Single substitutions in a minibinder against thioredoxin

The target was a thioredoxin from Eubacteriales: MSAITITEENFTQKTKGSIPLLVDFWAPWCGYCRAIAPAVEQLAQDYESRIIVGKINIDEQMKIAEKYQIMTIPTLILFKDGNASQPLVAPKNRSQIETWLKEQGVQLD

The starting binder had 64 residues: QLSLKEILDIFRKNFMKEEYEKYFAEKGGGESLEDIDEDEIQFNVFDYLKRRKIIKKIYKKLNQ

Predicted starting complex, target first:
């Protein structure tokens, strides 16, 4: 399953599911965001039964980005059981994201 | 004359220029631009979004 687009319209519904939602806050002009995008897409595909991966374009979804006080991008937040995790700021690779997901209680295997 | 999209694009470009200049100042005004990896420049997203929101409010008011 590929990463899905999150907007103000679907945000609440997508964060209420039984499967944790991993959100990638990004923008098209962000170099670091483009660099990590393949890893985020691979996670969406490889762990489709364990997480749902969503992407929030901060230029289009400013209210959501403001609500979670996004200070830099890319920033990942995991939504699990209706709760937002502490942010993972500027992850450099897939392995760092996987380690962090495990720390949040996500079963990747 | 200018659309909201065009105004926001101009703002983004100017904001990125300002952040680039801050990066130079923090590095002590490096002598060569080739020493800079543009992908290493972290932008103040909070300030960016706040200023973008103000621009949208002004535009909406002027075009009511």
């Amino acid at each position: 399953m590929s990463a899905i687009t999150i907007t103000e319209e679907n945000f609440t519904q997508k964060t209420k599911g039984s499967i944790p939602l991993l959100v990638d806050f990004w923008a098209p002009w962000c170099g670091y965001c483009r660099a990590i995008a393949p890893a985020v897409e691979q996670l969406a595909q490889d762990y489709e039964s364990r997480i749902i991966v969503g992407k929030i374009n901060i230029d289009e979804q400013m209210k959501i980005a403001e609500k979670y006080q996004i200070m830099t991008i890319p920033t990942l937040i995991l939504f699990k059981d209706g709760n937002a995790s502490q942010p993972l700021v500027a992850p450099k690779n897939r392995s760092q994201i996987e380690t962090w997901l495990k720390e949040q209680g996500v079963q990747l295997d | 004359q200018l659309s909201l999209k065009e105004i926001l694009d101009i703002f983004r470009k100017n904001f990125m220029k300002e952040e680039y200049e801050k990066y130079f100042a923090e590095k002590g005004g490096g002598e060569s631009l080739e020493d800079i990896d543009e992908d290493e420049i972290q932008f103040n997203v909070f300030d960016y979004l706040k200023r973008r929101k103000i621009i949208k409010k002004i535009y909406k008011k002027l075009n009511q």

The site combined exposed Trp29 and nearby Gly31 and Tyr32 with a largely nonpolar surface formed by Ile58, Met62, Met71, Thr72 and Ile73, and two acidic residues, Asp59 and Glu66. The binder met the Trp29 region with its first helix and a loop, while its second helix covered the rest and also reached Trp29. All structures here were predicted, and all changes in binding were computed from them rather than measured.

1. N44K replaced the starting binder's loop residue Asn44, which grazed target Met71. Relative to the start, the design was predicted to bind worse. It could not be placed reliably on the target, so the cause remained uncertain.

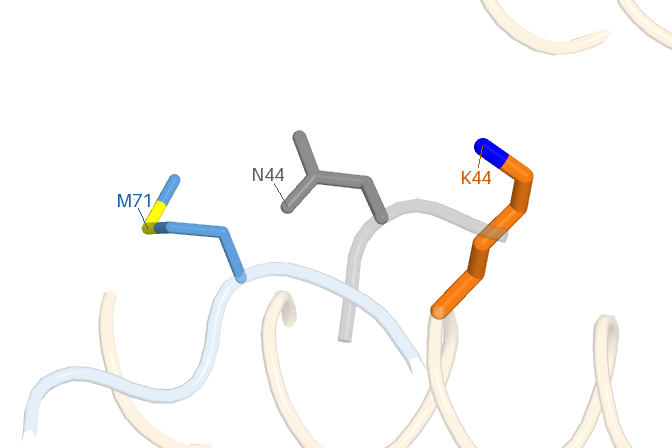
N44K laid onto the earlier pose near target Met71, with the old side chain gray, the new one orange and the target blue. These views use one predicted model apiece and draw its polar contacts as dashes; the description keeps to bonds found in a majority of the models.

2. E38S changed binder Glu38, a loop residue with no consistent target contact. The predicted effect on binding was neutral, and the starting design remained the current lead. Ser38 also found no steady partner, suggesting that this side chain mattered little. Elsewhere, binder Gln42 gained a hydrogen bond to target Thr72, and binder Phe43 lost contact with target Trp29.

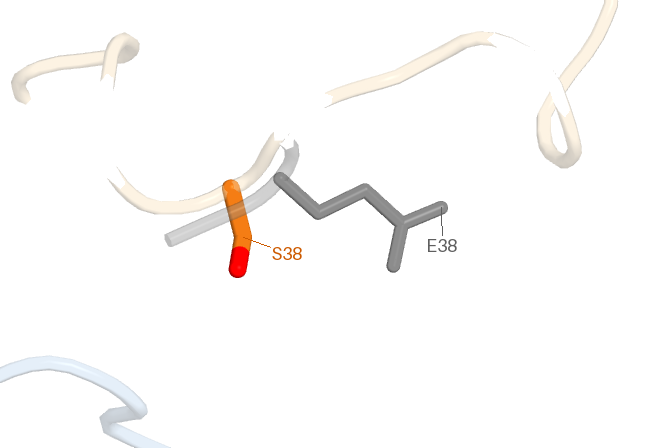
E38S, with no target residue close enough to draw.

3. D39E lengthened binder Asp39, which lay against target Gly31 and Tyr32 and made a backbone hydrogen bond to the latter. Modeling suggested that the binder retained its affinity, and the lead was unchanged. Glu39 had no steady contact, so the original interactions were probably dispensable.

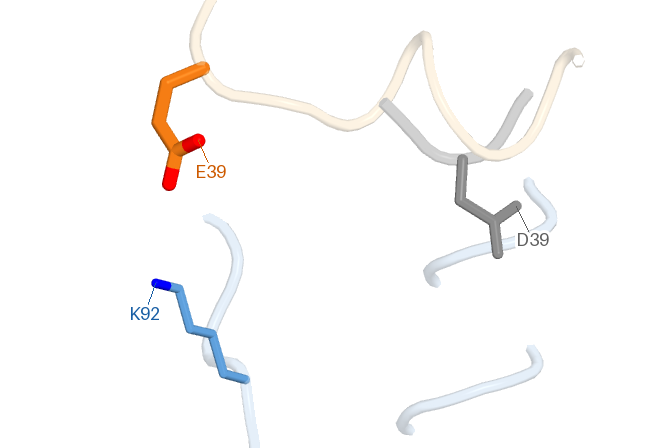
D39E near target Lys92, with the old binder laid onto the new pose.

4. F43R put a charge in place of binder Phe43, a loop residue resting on target Trp29. Relative to the current lead, predicted binding was worse. No dependable pose emerged, but arginine was plausibly a poorer match than a phenyl ring for this nonpolar contact.

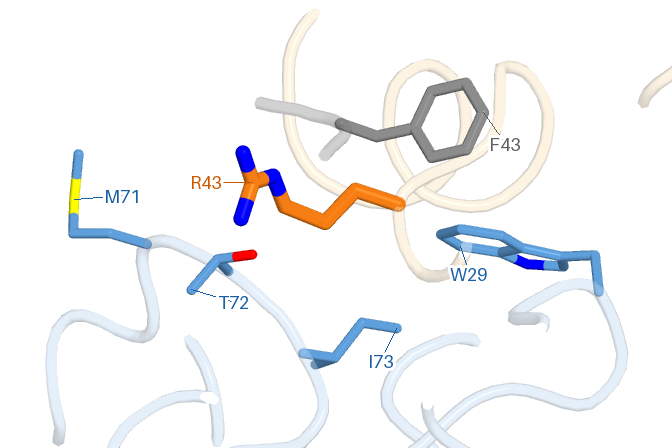
F43R laid onto the earlier pose among target Trp29, Met71, Thr72 and Ile73.

5. L49I exchanged Leu49, which touched target Ile58 from the binder's second helix, for its isomer. The computed effect was favorable, and this design became the current lead. Ile49 reached both Ile58 and Met62 of the target, while binder Phe46 and Tyr48 gained contacts with target Gln69 and Ile58, respectively. Branching nearer the backbone apparently fitted this hydrophobic patch better.

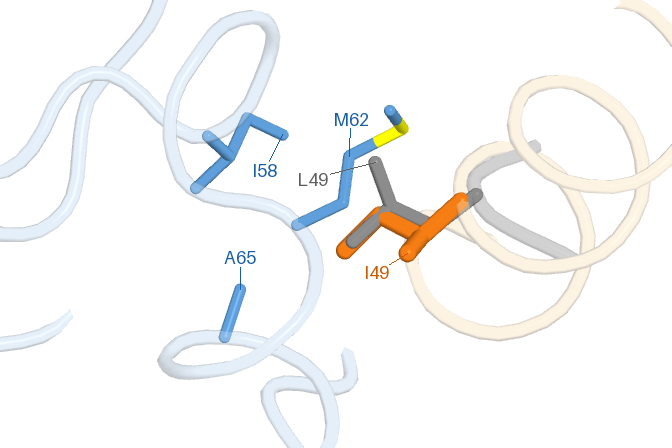
L49I beside target Ile58, Met62 and Ala65.

6. M16Y introduced a ring at Met16 in the binder's first helix, which in the current lead touched target Trp29. Modeling suggested a large loss of affinity. The pose was unreliable, although a bulky, rigid tyrosine may have been hard to accommodate beside the tryptophan.

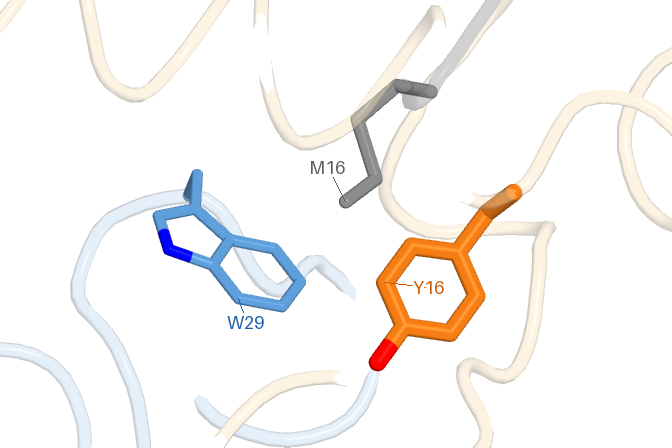
M16Y laid onto the earlier pose beside target Trp29.

7. R12W replaced binder Arg12, another first-helix residue lying against target Trp29. The design was predicted to bind far worse than the current lead, and its placement was uncertain. Arginine's slender, flexible chain may have fitted along the target's ring where a second tryptophan could not.

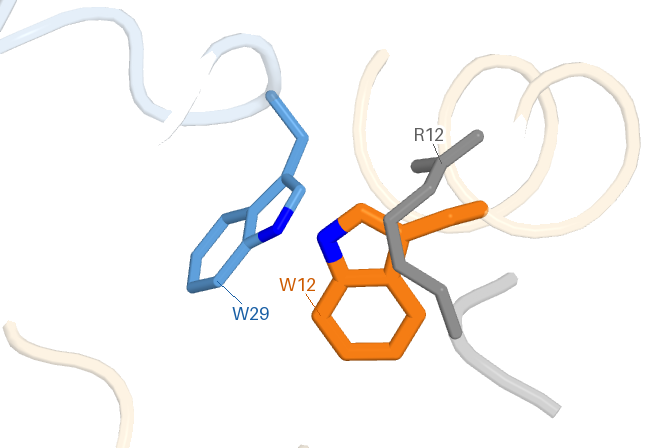
R12W beside target Trp29.

8. M16L put a branched aliphatic residue in place of binder Met16, against target Trp29. The predicted effect was strongly favorable, and M16L+L49I became the current lead. Leu16 kept the Trp29 contact and was joined there by binder Phe15. In the binder's loop, Asp39 and Gln42 gained contacts with target Ala35 and Tyr32, respectively. Leucine, shorter than methionine and smaller than tyrosine, perhaps let the helix settle more closely around Trp29.

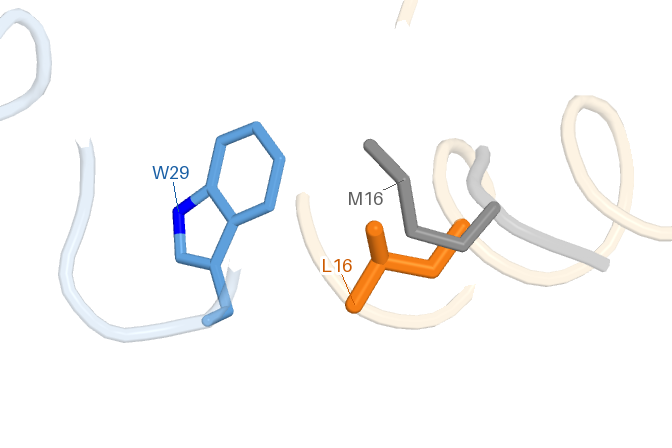
M16L beside target Trp29.

9. Q42P placed proline at binder Gln42, which touched target Tyr32 and Ala90. Modeling suggested that the binder lost much of its affinity. Pro42 made no steady contact, and binder Phe15 and Phe43 parted from target Trp29 and Cys30, respectively, although some other contacts formed. Proline restricts the backbone and lacks an amide hydrogen, so it may have reshaped the loop.

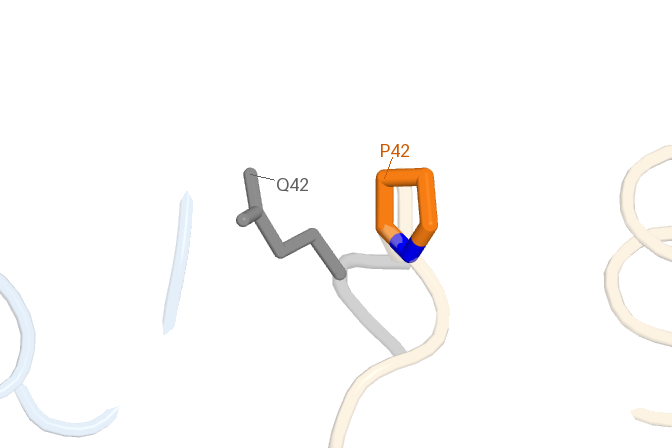
Q42P, with the old binder laid onto the new pose and no target residue close enough to draw.

10. N44F made binder Asn44, which only brushed target Met71 and Thr72, aromatic. Relative to the current lead, predicted binding was far worse, and no trustworthy pose was found. Since lysine had also been unfavorable, the small, polar asparagine may have supported the turn into the second helix.

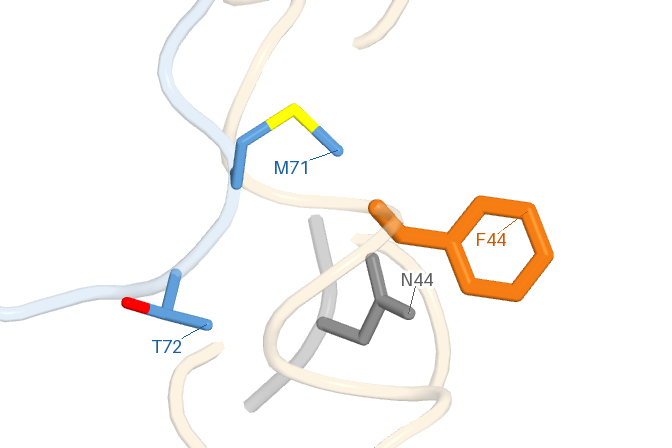
N44F laid onto the earlier pose near target Met71 and Thr72.

11. D39S removed the charge of binder Asp39, now resting on target Ala35. The computed effect was neutral, and the substitution was not kept. Binder Ser39 and Glu38 met target Tyr32, and new hydrogen bonds joined the backbone of binder Phe43 to target Thr72 and binder Tyr48 to target Trp29. Meanwhile, binder Gln42 lost both its contacts and Phe43 left target Cys30. Gains and losses possibly balanced.

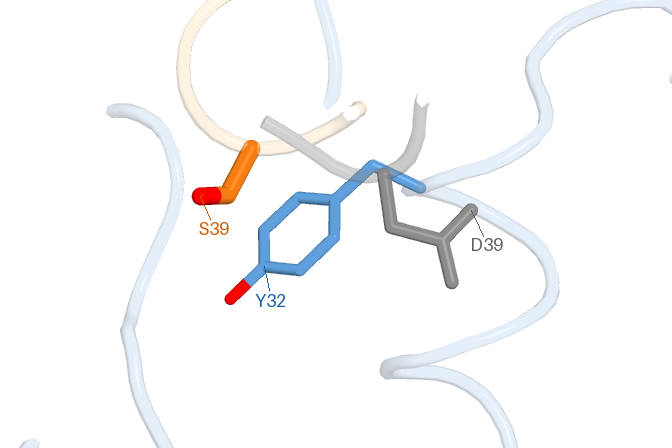
D39S near target Tyr32, with the old binder laid onto the new pose.

12. I41V trimmed one carbon from binder Ile41, a loop residue in marginal contact with target Tyr32 and Ile73. Modeling suggested a sharp drop in affinity. Val41 grazed only Tyr32, binder Lys50 left target Glu66, and binder Phe43 gained a backbone hydrogen bond to target Thr72. These small shifts did not explain so large a loss.

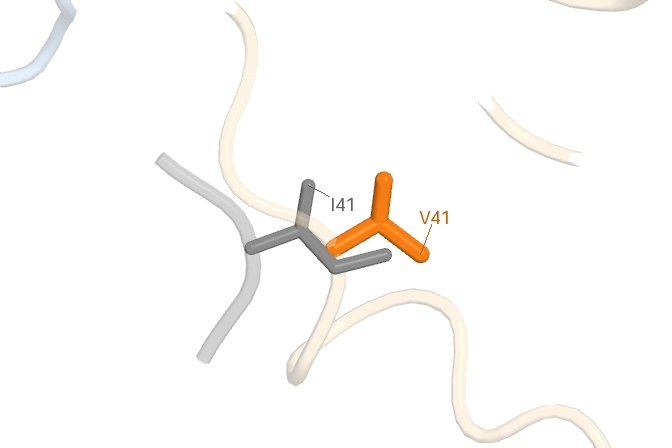
I41V, with no target residue close enough to draw.

13. I49L restored the original leucine at binder Ile49, which by now touched target Ile58, Met62, Ala65 and Glu66. The design was predicted to bind far worse than the current lead. Leu49 kept only Ile58 and Ala65, and the contacts gained with M16L disappeared. As in design 5, isoleucine's shape seemed to help seat the binder beyond its own patch.

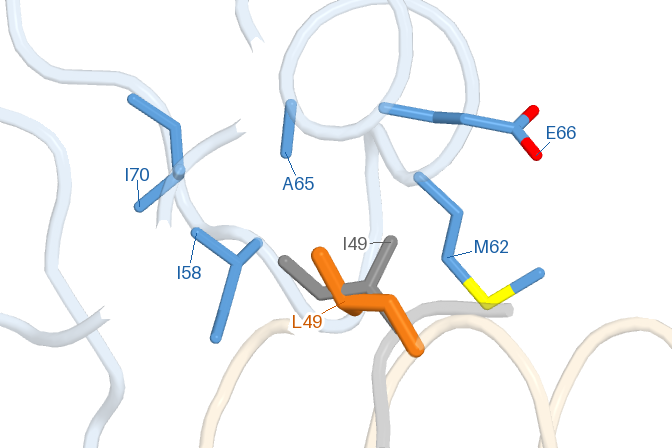
I49L among target Ile58, Met62, Ala65, Glu66 and Ile70.

14. F46L removed the ring of binder Phe46, which lay across target Gln69 and Met71. The predicted effect was strongly unfavorable. Leu46 touched target Glu66 and Met71 and formed a main-chain hydrogen bond with target Ile70, but it lost Gln69, and the contacts gained with M16L again vanished. The broad ring probably helped set the binder's orientation.

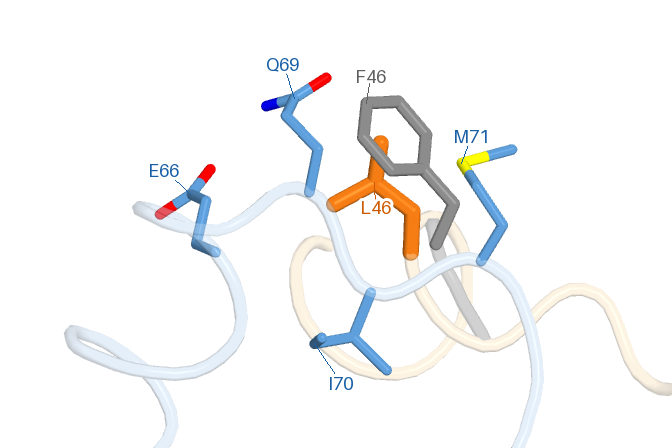
F46L among target Glu66, Gln69, Ile70 and Met71.

15. I49F enlarged binder Ile49, which sat against target Ile58, Met62, Ala65 and Glu66. Modeling suggested that affinity fell steeply. Phe49 kept the same partners, but binder Val45, Phe46 and Lys50 lost target Ile58, Gln69 and Glu66, respectively. The larger ring may have propped its neighbors away from the surface.

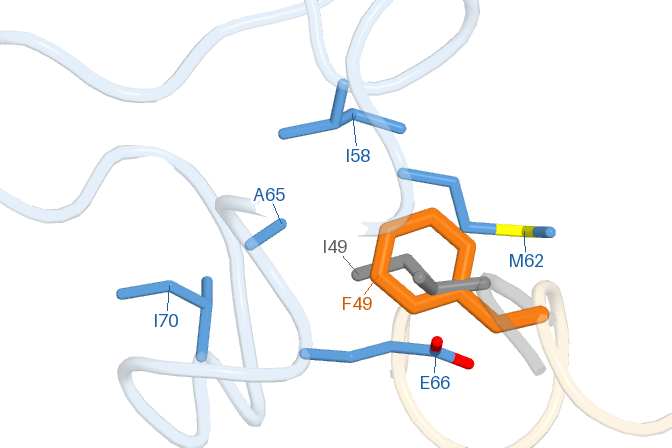
I49F among target Ile58, Met62, Ala65, Glu66 and Ile70.

16. V45G deleted the side chain of binder Val45, which nestled among target Ile58, Ile70, Thr72 and Ile73 and shared a main-chain hydrogen bond with target Met71. Relative to the current lead, predicted binding was far worse. The pose was uncertain, but glycine probably left a hydrophobic hollow empty and loosened the start of the helix.

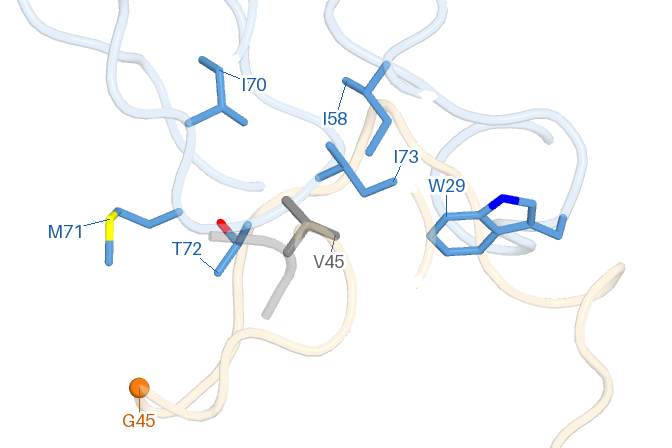
V45G laid onto the earlier pose among target Trp29, Ile58, Ile70, Met71, Thr72 and Ile73.

The best design, M16L+L49I, was predicted to bind far better than the start, with a confidently modeled interface: QLSLKEILDIFRKNFLKEEYEKYFAEKGGGESLEDIDEDEIQFNVFDYIKRRKIIKKIYKKLNQ

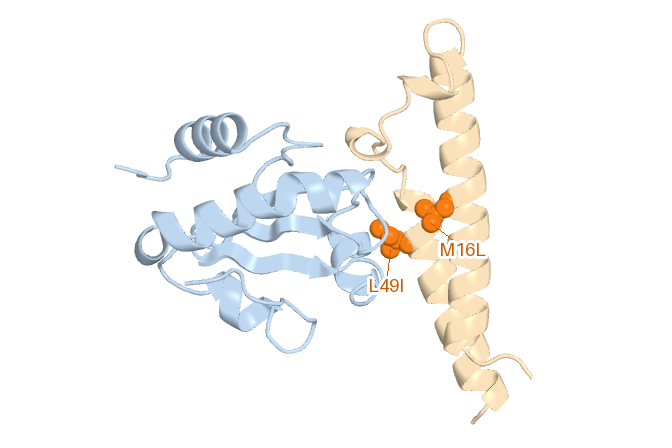
The final complex, with the target pale blue, the binder pale orange and the M16L+L49I side chains as orange spheres.

The predictions favored a binder that surrounded target Trp29 with a slender Arg12, a compact Leu16 and the rings of Phe15, Phe43 and Tyr48. On the binder's second helix, they favored β-branched Val45 and Ile49 against the hydrophobic surface around target Ile58, and aromatic Phe46 over target Gln69 and Met71. Main-chain hydrogen bonds tied binder Phe43 and Val45 to target Ile73 and Met71, respectively. Binder Arg52 and Lys53 formed salt bridges with target Asp59 and Glu66, although they, like Phe15 and Tyr48, were never varied.

Binder positions 38 and 39 tolerated the polar replacements tried. The predictions argued against aromatic residues at 12, 16 and 49, arginine at 43, leucine at 46 or 49, smaller side chains at 41 and 45, proline at 42, and lysine or phenylalanine in place of Asn44. Both predicted gains came from reshaping a hydrophobic side chain already at the interface, without adding bulk.